Client: How does a nanobody grip a surface where acidic and basic side chains lie among exposed aromatic rings? Covering a ring tends to pay, but burying a charge without a partner is costly. My target, a PPC domain-containing protein, has such a site.

Target: MNSKEMGSGPVLVVGYQAGSDCGGLSESNLSADKGNWLHYSVEVPAGMSSLQVNIAGGSGDADLYVREGSQPTLSSYDCRPWVDGNEESCSIDNPAATSWHISIYGYSDFSGVSLNAQWQP

Starting nanobody: QVQLVESGGGLVQAGGSLRLSCTASGRTSDLYVMAWFRQAPGKERDRVSAISLFHDNTWYHDSVKGRFTISRDNAKNTVYLQMNSLKPEDTAVYYCAAALEDGRLREEDVDYWGQGTQVTVSS

In silico complex, binder last:
């Protein structure tokens, strides 16, 4: 991860990725009981070619939800991988320059889950 | 308030194909997901495939990926399971299932079940 160009808007950089236009969110050791939510968001700058969101690791069954503009619900989302376990990803092509909400739902109790969200030009 | 009726089961030779249908009737506007489960003799009922009625999501158990295809016709409130390259291990009663919540549909989340249809794959 190198050479990046920051976009025109504010950049929230929780994790890392090369280039001034790259950015995202990184969380580790996440947990929740069945039926509970963890909610996050990122502000994606204009002109990005992708937003990549992944959860991985840990135990239990966490479900990833991604939604443009507002928090996901169980039935309202732009991406929810239908995969058992905690290895889930969403790839959004040409994401709108707005808030993107990223939520993790406890389909069963889960612990030790990592979240990485990254946009790139 | 929702009834699910399966059809299309039967006896088929290994390597053959079969298409199951499940039609929902009643108050179907609240359904988000339909799915197929199966139960082989002496085993627990297990998930086979699921399809979202609103989104582009499908899910397949690893043992059927590449061989089975789930599809839907919302105008007819019907989902289909196209089963190709059938194996004796696919022998089971196949159940249609539906849920009021979105998701890949675990057994505990099923709101409505069909009566089941027998699929027998002879060697």
């Amino acid at each position: 991860m190198n050479s990046k160009e920051m976009g025109s808007g504010p950049v929230l950089v929780v994790g890392y990725q090369a280039g001034s236009d790259c950015g995202g969110l990184s969380e580790s050791n996440l947990s929740a009981d069945k039926g509970n939510w963890l909610h996050y968001s990122v502000e994606v700058p204009a002109g990005m070619s992708s937003l990549q969101v992944n959860i991985a690791g840990g135990s239990g069954d966490a479900d990833l939800y991604v939604r443009e503009g507002s928090q996901p619900t169980l039935s309202s989302y732009d991406c929810r991988p239908w995969v058992d376990g905690n290895e889930e990803s969403c790839s959004i092509d040409n994401p709108a320059a707005t808030s993107w909400h990223i939520s993790i739902y406890g389909y069963s109790d889960f612990s030790g889950v990592s979240l990485n969200a990254q946009w790139q030009p | 308030q929702v009834q699910l009726v399966e059809s299309g089961g039967g006896l088929v030779q290994a390597g053959g194909s079969l298409r199951l249908s499940c039609t929902a009737s009643g108050r179907t506007s609240d359904l988000y997901v339909m799915a197929w489960f199966r139960q082989a003799p002496g085993k627990e009922r297990d998930r086979v495939s699921a399809i979202s009625l609103f989104h582009d999501n499908t899910w397949y158990h690893d043992s059927v990926k590449g061989r089975f295809t789930i599809s839907r016709d919302n105008a007819k409130n019907t989902v289909y399971l196209q089963m190709n390259s059938l194996k004796p291990e696919d022998t089971a009663v196949y159940y249609c299932a539906a849920a009021l919540e979105d998701g890949r549909l675990r057994e505990e989340d099923v709101d409505y079940w069909g009566q089941g249809t027998q699929v027998t794959v002879s060697s």

Consultant: The structures and effects we discuss are computed predictions, and real binding may differ. Numbering runs sequentially along each chain, without an antibody scheme.

At the start, binder V33, S52, N57 and W59 gather around target W82, while binder H55 and D102 hydrogen-bond to target Y77. The binder's CDR3 loop reaches toward target D61, D63, D84 and Y107. Each variant is compared with the parent sequence, the best design so far.

Client: What does N57D+R104S do?

Consultant: Its predicted effect is negative. In the parent sequence, N57 in CDR2 rests against target W82, and R104 in CDR3 forms salt bridges with target D61, D63 and D84. The variant has no reliable placement. Serine cannot offset those acids and aspartate adds negative charge, so either mutation could be responsible.

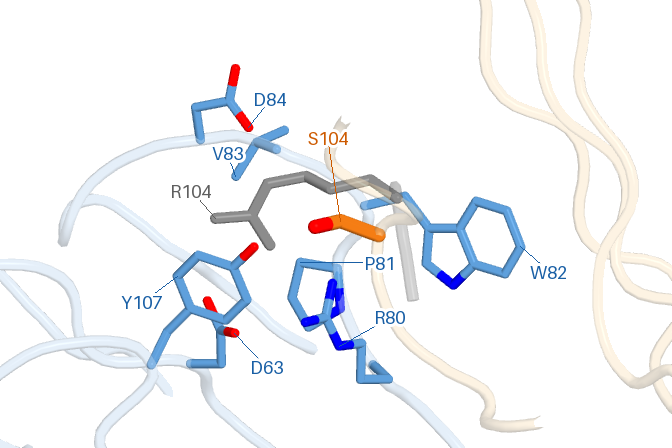
R104S is shown near target D63, W82 and D84, with the old side chain gray, the new one orange and target residues blue. In every panel, a dashed line is a polar contact in that particular model; the text follows the consensus of the predictions, so the two can differ.

Client: And A50P+R104K?

Consultant: Negative too, in the prediction. A50 in CDR2 only grazes target W82, and the new contacts are uncertain. Proline could strain the backbone, or lysine could be a poor substitute among the acids.

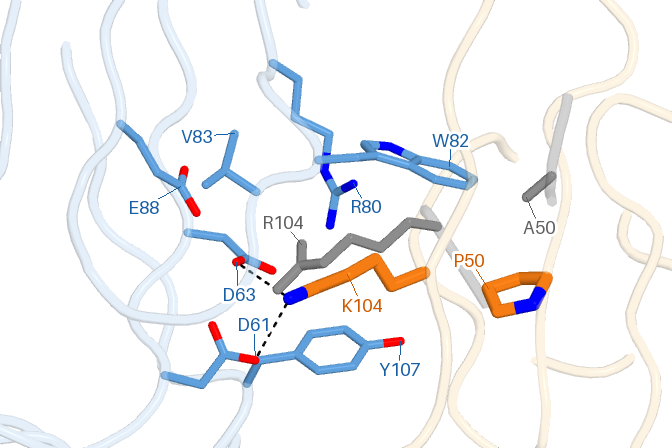
A50P+R104K appears with target D61, D63 and W82.

Client: What about R104K alone?

Consultant: The predicted effect is again negative, with no dependable docking. The charge is preserved, so shape probably matters: arginine's flat guanidinium can engage several carboxylates at once, which lysine's compact amine does less readily.

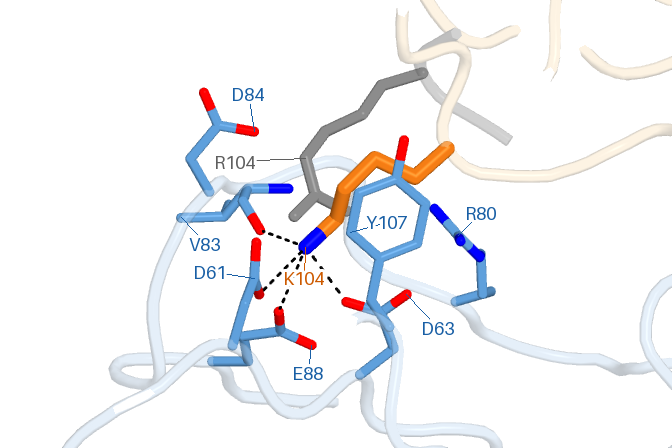
R104K is drawn beside target D61, D63 and D84.

Client: How does H55Y+G103S fare?

Consultant: It has a negative predicted effect. H55 in CDR2 lies against target Y77 and hydrogen-bonds to it, while G103 in CDR3 brushes target R80 and W82. The variant's position is unresolved, so contacts cannot tell us whether the larger ring or the loss of glycine's flexibility matters.

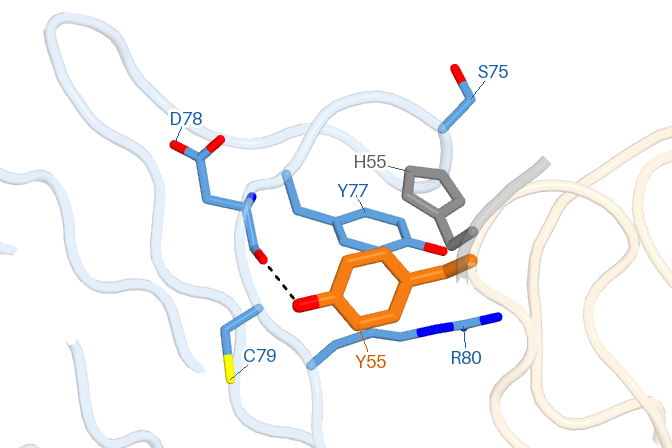
H55Y is shown with target S75, Y77 and R80.

Client: What happens with I51T+L105I?

Consultant: The predicted effect is neutral, and the parent sequence stays. Position 51 in CDR2 hardly meets target W82 either way. In CDR3, L105 skims target Y107, whereas I105 leans on W82. Binder D109 gains contact with target Y107, but R104 loses its packing on W82, and R106 its backbone hydrogen bond to Y107. The gains and losses may cancel.

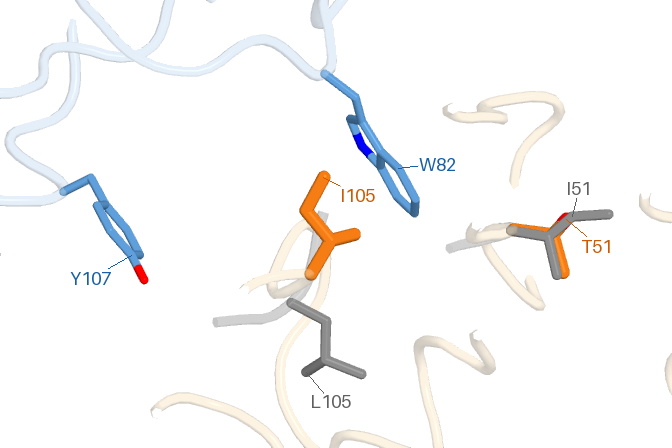
I51T+L105I appears beside target W82 and Y107.

Client: And D102H?

Consultant: That mutation comes out negative in the prediction. D102 in CDR3 hydrogen-bonds to target Y77, and with histidine no clear arrangement emerges. An acid may suit this spot better, since target R80 is nearby.

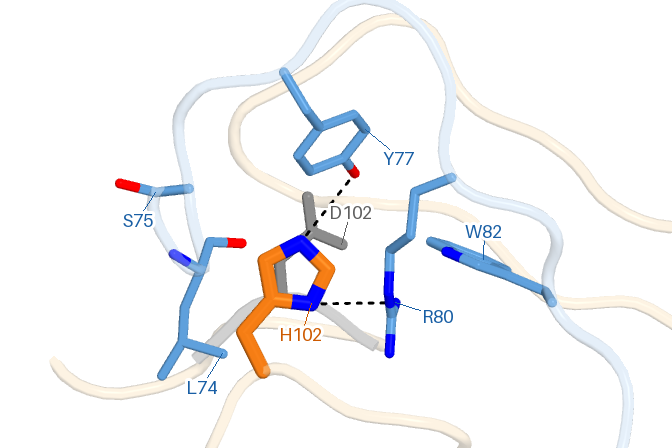
D102H is drawn with target Y77 and R80.

Client: What of Y32D+D109L?

Consultant: The computed effect is negative. Y32 in CDR1 sits against target S75, and D109 in CDR3 lightly touches target Y107. Both mutations alter charge, but without a trustworthy complex neither can be singled out.

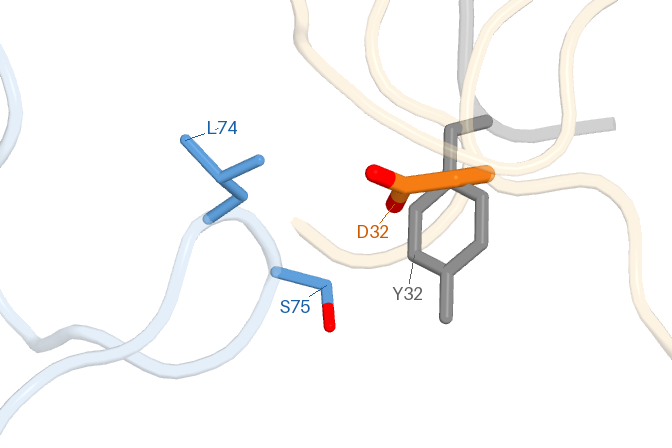
Y32D is shown near target L74 and S75.

Client: How about D102E+G103L?

Consultant: Here the predicted effect is positive, and this becomes the parent sequence. E102 keeps the hydrogen bond to target Y77 and now also presses against it. L103 reaches target L74, where glycine has no side chain to offer. The longer acid and the added hydrophobic surface plausibly fill out the interface, though their shares are unknown.

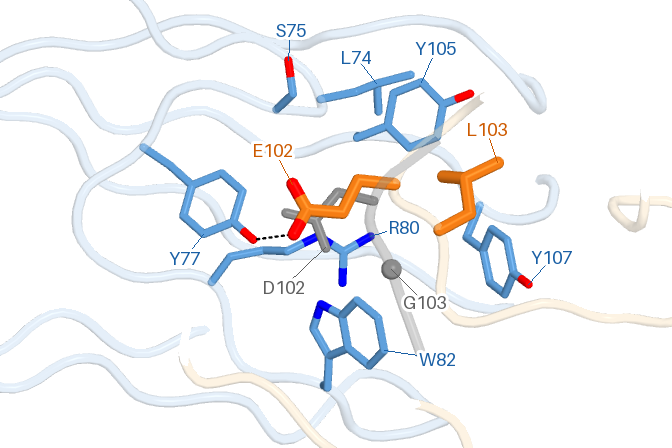
D102E+G103L appears with target L74, Y77 and R80.

Client: On that background, what does R106L do?

Consultant: Its predicted effect is negative. R106 in CDR3 now sits near the like charge of target K34, but hydrogen-bonds to target Y107 and S108. Leucine retains the packing and its own backbone's bond to Y107, and binder L103 gains contact with target Y105. The lost side-chain hydrogen bonds seem to outweigh any relief from repulsion in this version of the loop.

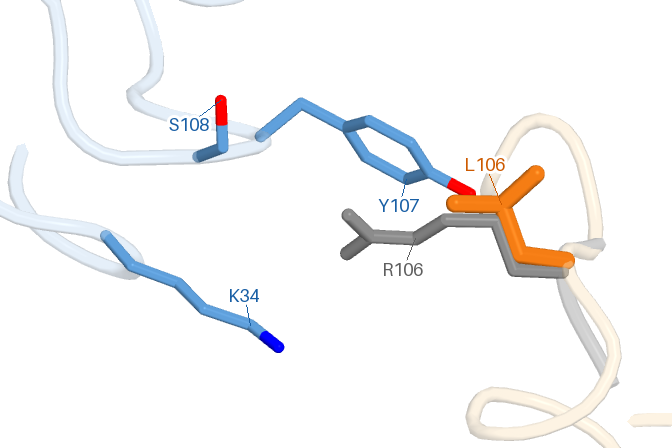
R106L is drawn beside target K34, Y107 and S108.

Client: And L105P+R106L?

Consultant: The pair has a positive predicted effect, and both mutations carry forward. P105 gives up L105's backbone hydrogen bond to target Y107, while L106 simply rests on that ring. Elsewhere, hydrogen bonds appear from binder R47 to target Y107, binder H55 to the backbone of target S75, and binder N57 to target R80. Binder R104 also no longer crowds the positive R80.

Proline is the only difference from the previous variant, so it turns the result, perhaps by holding CDR3 in a shape that seats the whole nanobody better. Whether it would help without L106 is unknown.

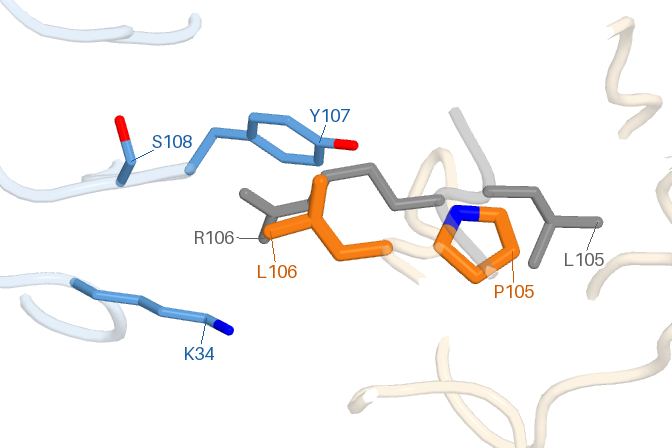
L105P+R106L is shown with target K34, Y107 and S108.

Client: What does R104Y give?

Consultant: A strongly negative predicted effect. Besides pairing with the acids, R104 lies along target W82, V83 and Y107 and hydrogen-bonds to the V83 backbone. The tyrosine variant finds no convincing fit, presumably because a neutral ring leaves the acids uncompensated.

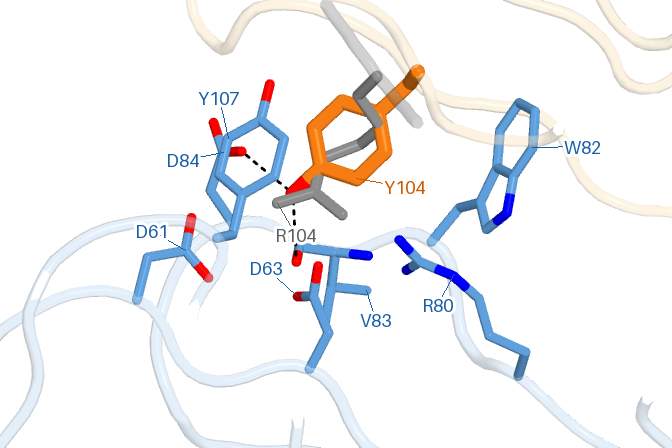
R104Y appears among target D61, D63, W82 and D84.

Client: And V33S+R104K?

Consultant: The effect is predicted to be negative. K104 keeps the packing and the salt bridge to target D84, but loses D61 and D63, consistent with lysine being unable to span the cluster. S33 in CDR1 largely gives up valine's contact with target W82. Binder H55 also loses its bond to target S75, and binder N57 and E102 lose polar links to R80. Both mutations may contribute.

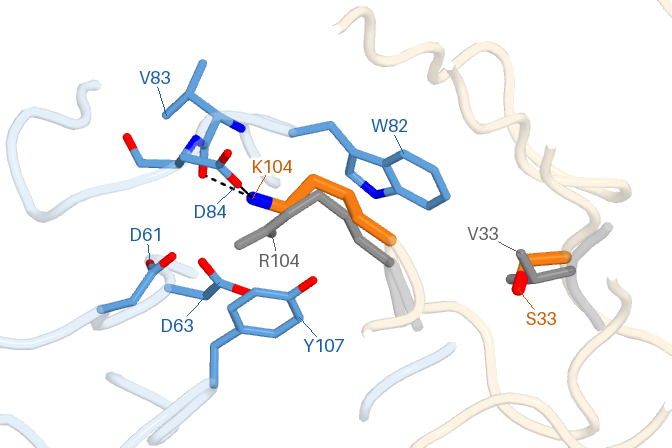
V33S+R104K is drawn with target D61, D63, W82 and D84.

Client: How does Y32L+R104G compare?

Consultant: Its predicted effect is strongly negative, and no credible complex forms. Leucine replaces the ring that meets target S75, while glycine removes the whole side chain serving the acids. The other results at 104 make glycine the likelier cause, although this pair does not isolate it.

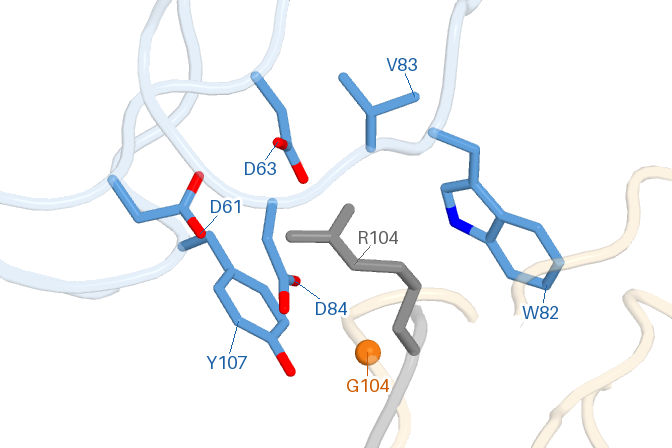
R104G, with the variant laid onto the parent sequence's pose, is shown near target D61, D63 and D84.

Client: What about N57E?

Consultant: The predicted effect is positive, so E57 joins the parent sequence. Asparagine hydrogen-bonds to target Y77 and R80 and touches W82. Glutamate keeps the Y77 bond, nestles against all these residues and forms a salt bridge with R80. Binder E102 meanwhile trades its Y77 hydrogen bond for contact with target L74. Charge and reach probably both help. The earlier N57D comes paired with R104S, so it cannot show whether a shorter acid would serve.

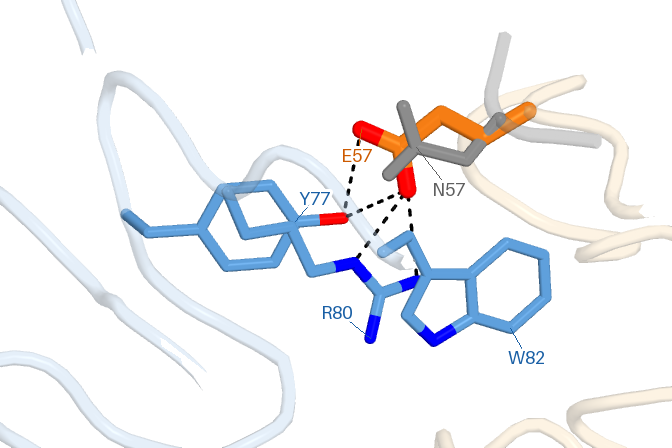
N57E appears beside target Y77, R80 and W82.

Client: And I51M+H55F?

Consultant: Essentially no change is predicted, and neither mutation is kept. M51 stays at the fringe of target W82, like isoleucine. F55 loses histidine's hydrogen bonds to target S75 and Y77 but lies against both, so packing may compensate.

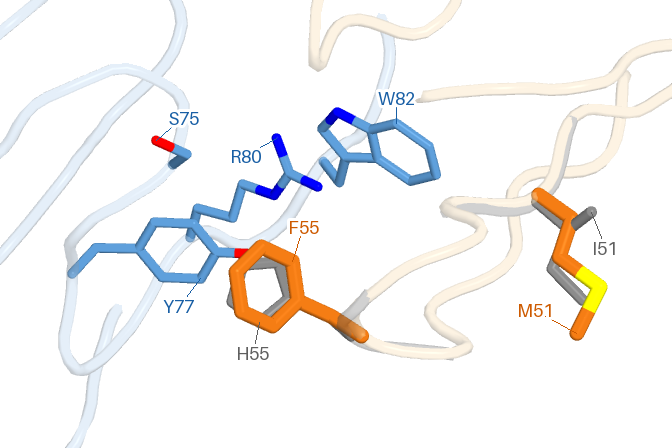
I51M+H55F is drawn with target S75, Y77 and W82.

Client: What does Y32D+H55F do?

Consultant: Its predicted effect is neutral, leaving the parent sequence in place. F55 again swaps hydrogen bonds for packing, and binder E57 loses its packing against target R80. Y32 by now scarcely reaches target S75, and D32 makes no lasting contact. That may explain why Y32D is tolerated here; the earlier negative result could reflect D109L or the different background.

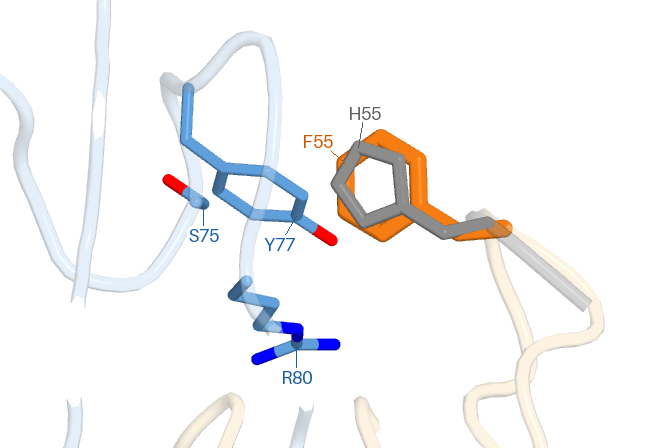
H55F is shown near target S75, Y77 and R80.

Client: Which design comes out best overall?

Consultant: The one carrying N57E+D102E+G103L+L105P+R106L, whose predicted effect relative to the start is strongly positive, with a confidently modelled interface.

Its sequence: QVQLVESGGGLVQAGGSLRLSCTASGRTSDLYVMAWFRQAPGKERDRVSAISLFHDETWYHDSVKGRFTISRDNAKNTVYLQMNSLKPEDTAVYYCAAALEELRPLEEDVDYWGQGTQVTVSS

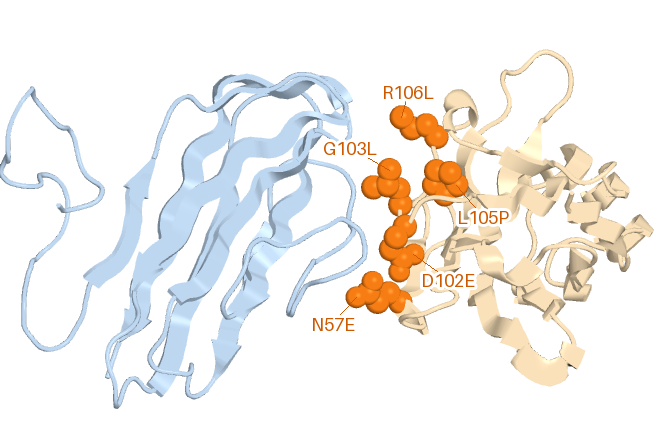
The whole complex shows the target in pale blue and the binder in pale orange, with the side chains of N57E+D102E+G103L+L105P+R106L as orange spheres.

Client: So what does this target want from a binder?

Consultant: Above all, the predictions favor arginine at binder position 104, spanning target D61, D63 and D84. They favor glutamates at 57 and 102 around target R80, leucine at 103 against target L74 and Y105, and proline at 105 together with leucine at 106 beside target Y107. Position 55 appears to accept histidine or phenylalanine against target Y77.

Unchanged binder residues complete the modelled interface: S52 and W59 cover target W82, framework R47 pairs with target D84, and E108 and D109 pair with target K34.

The predictions argue against replacing R104, even with lysine, against histidine in place of the acid at 102, and against leucine at 106 without the neighboring proline.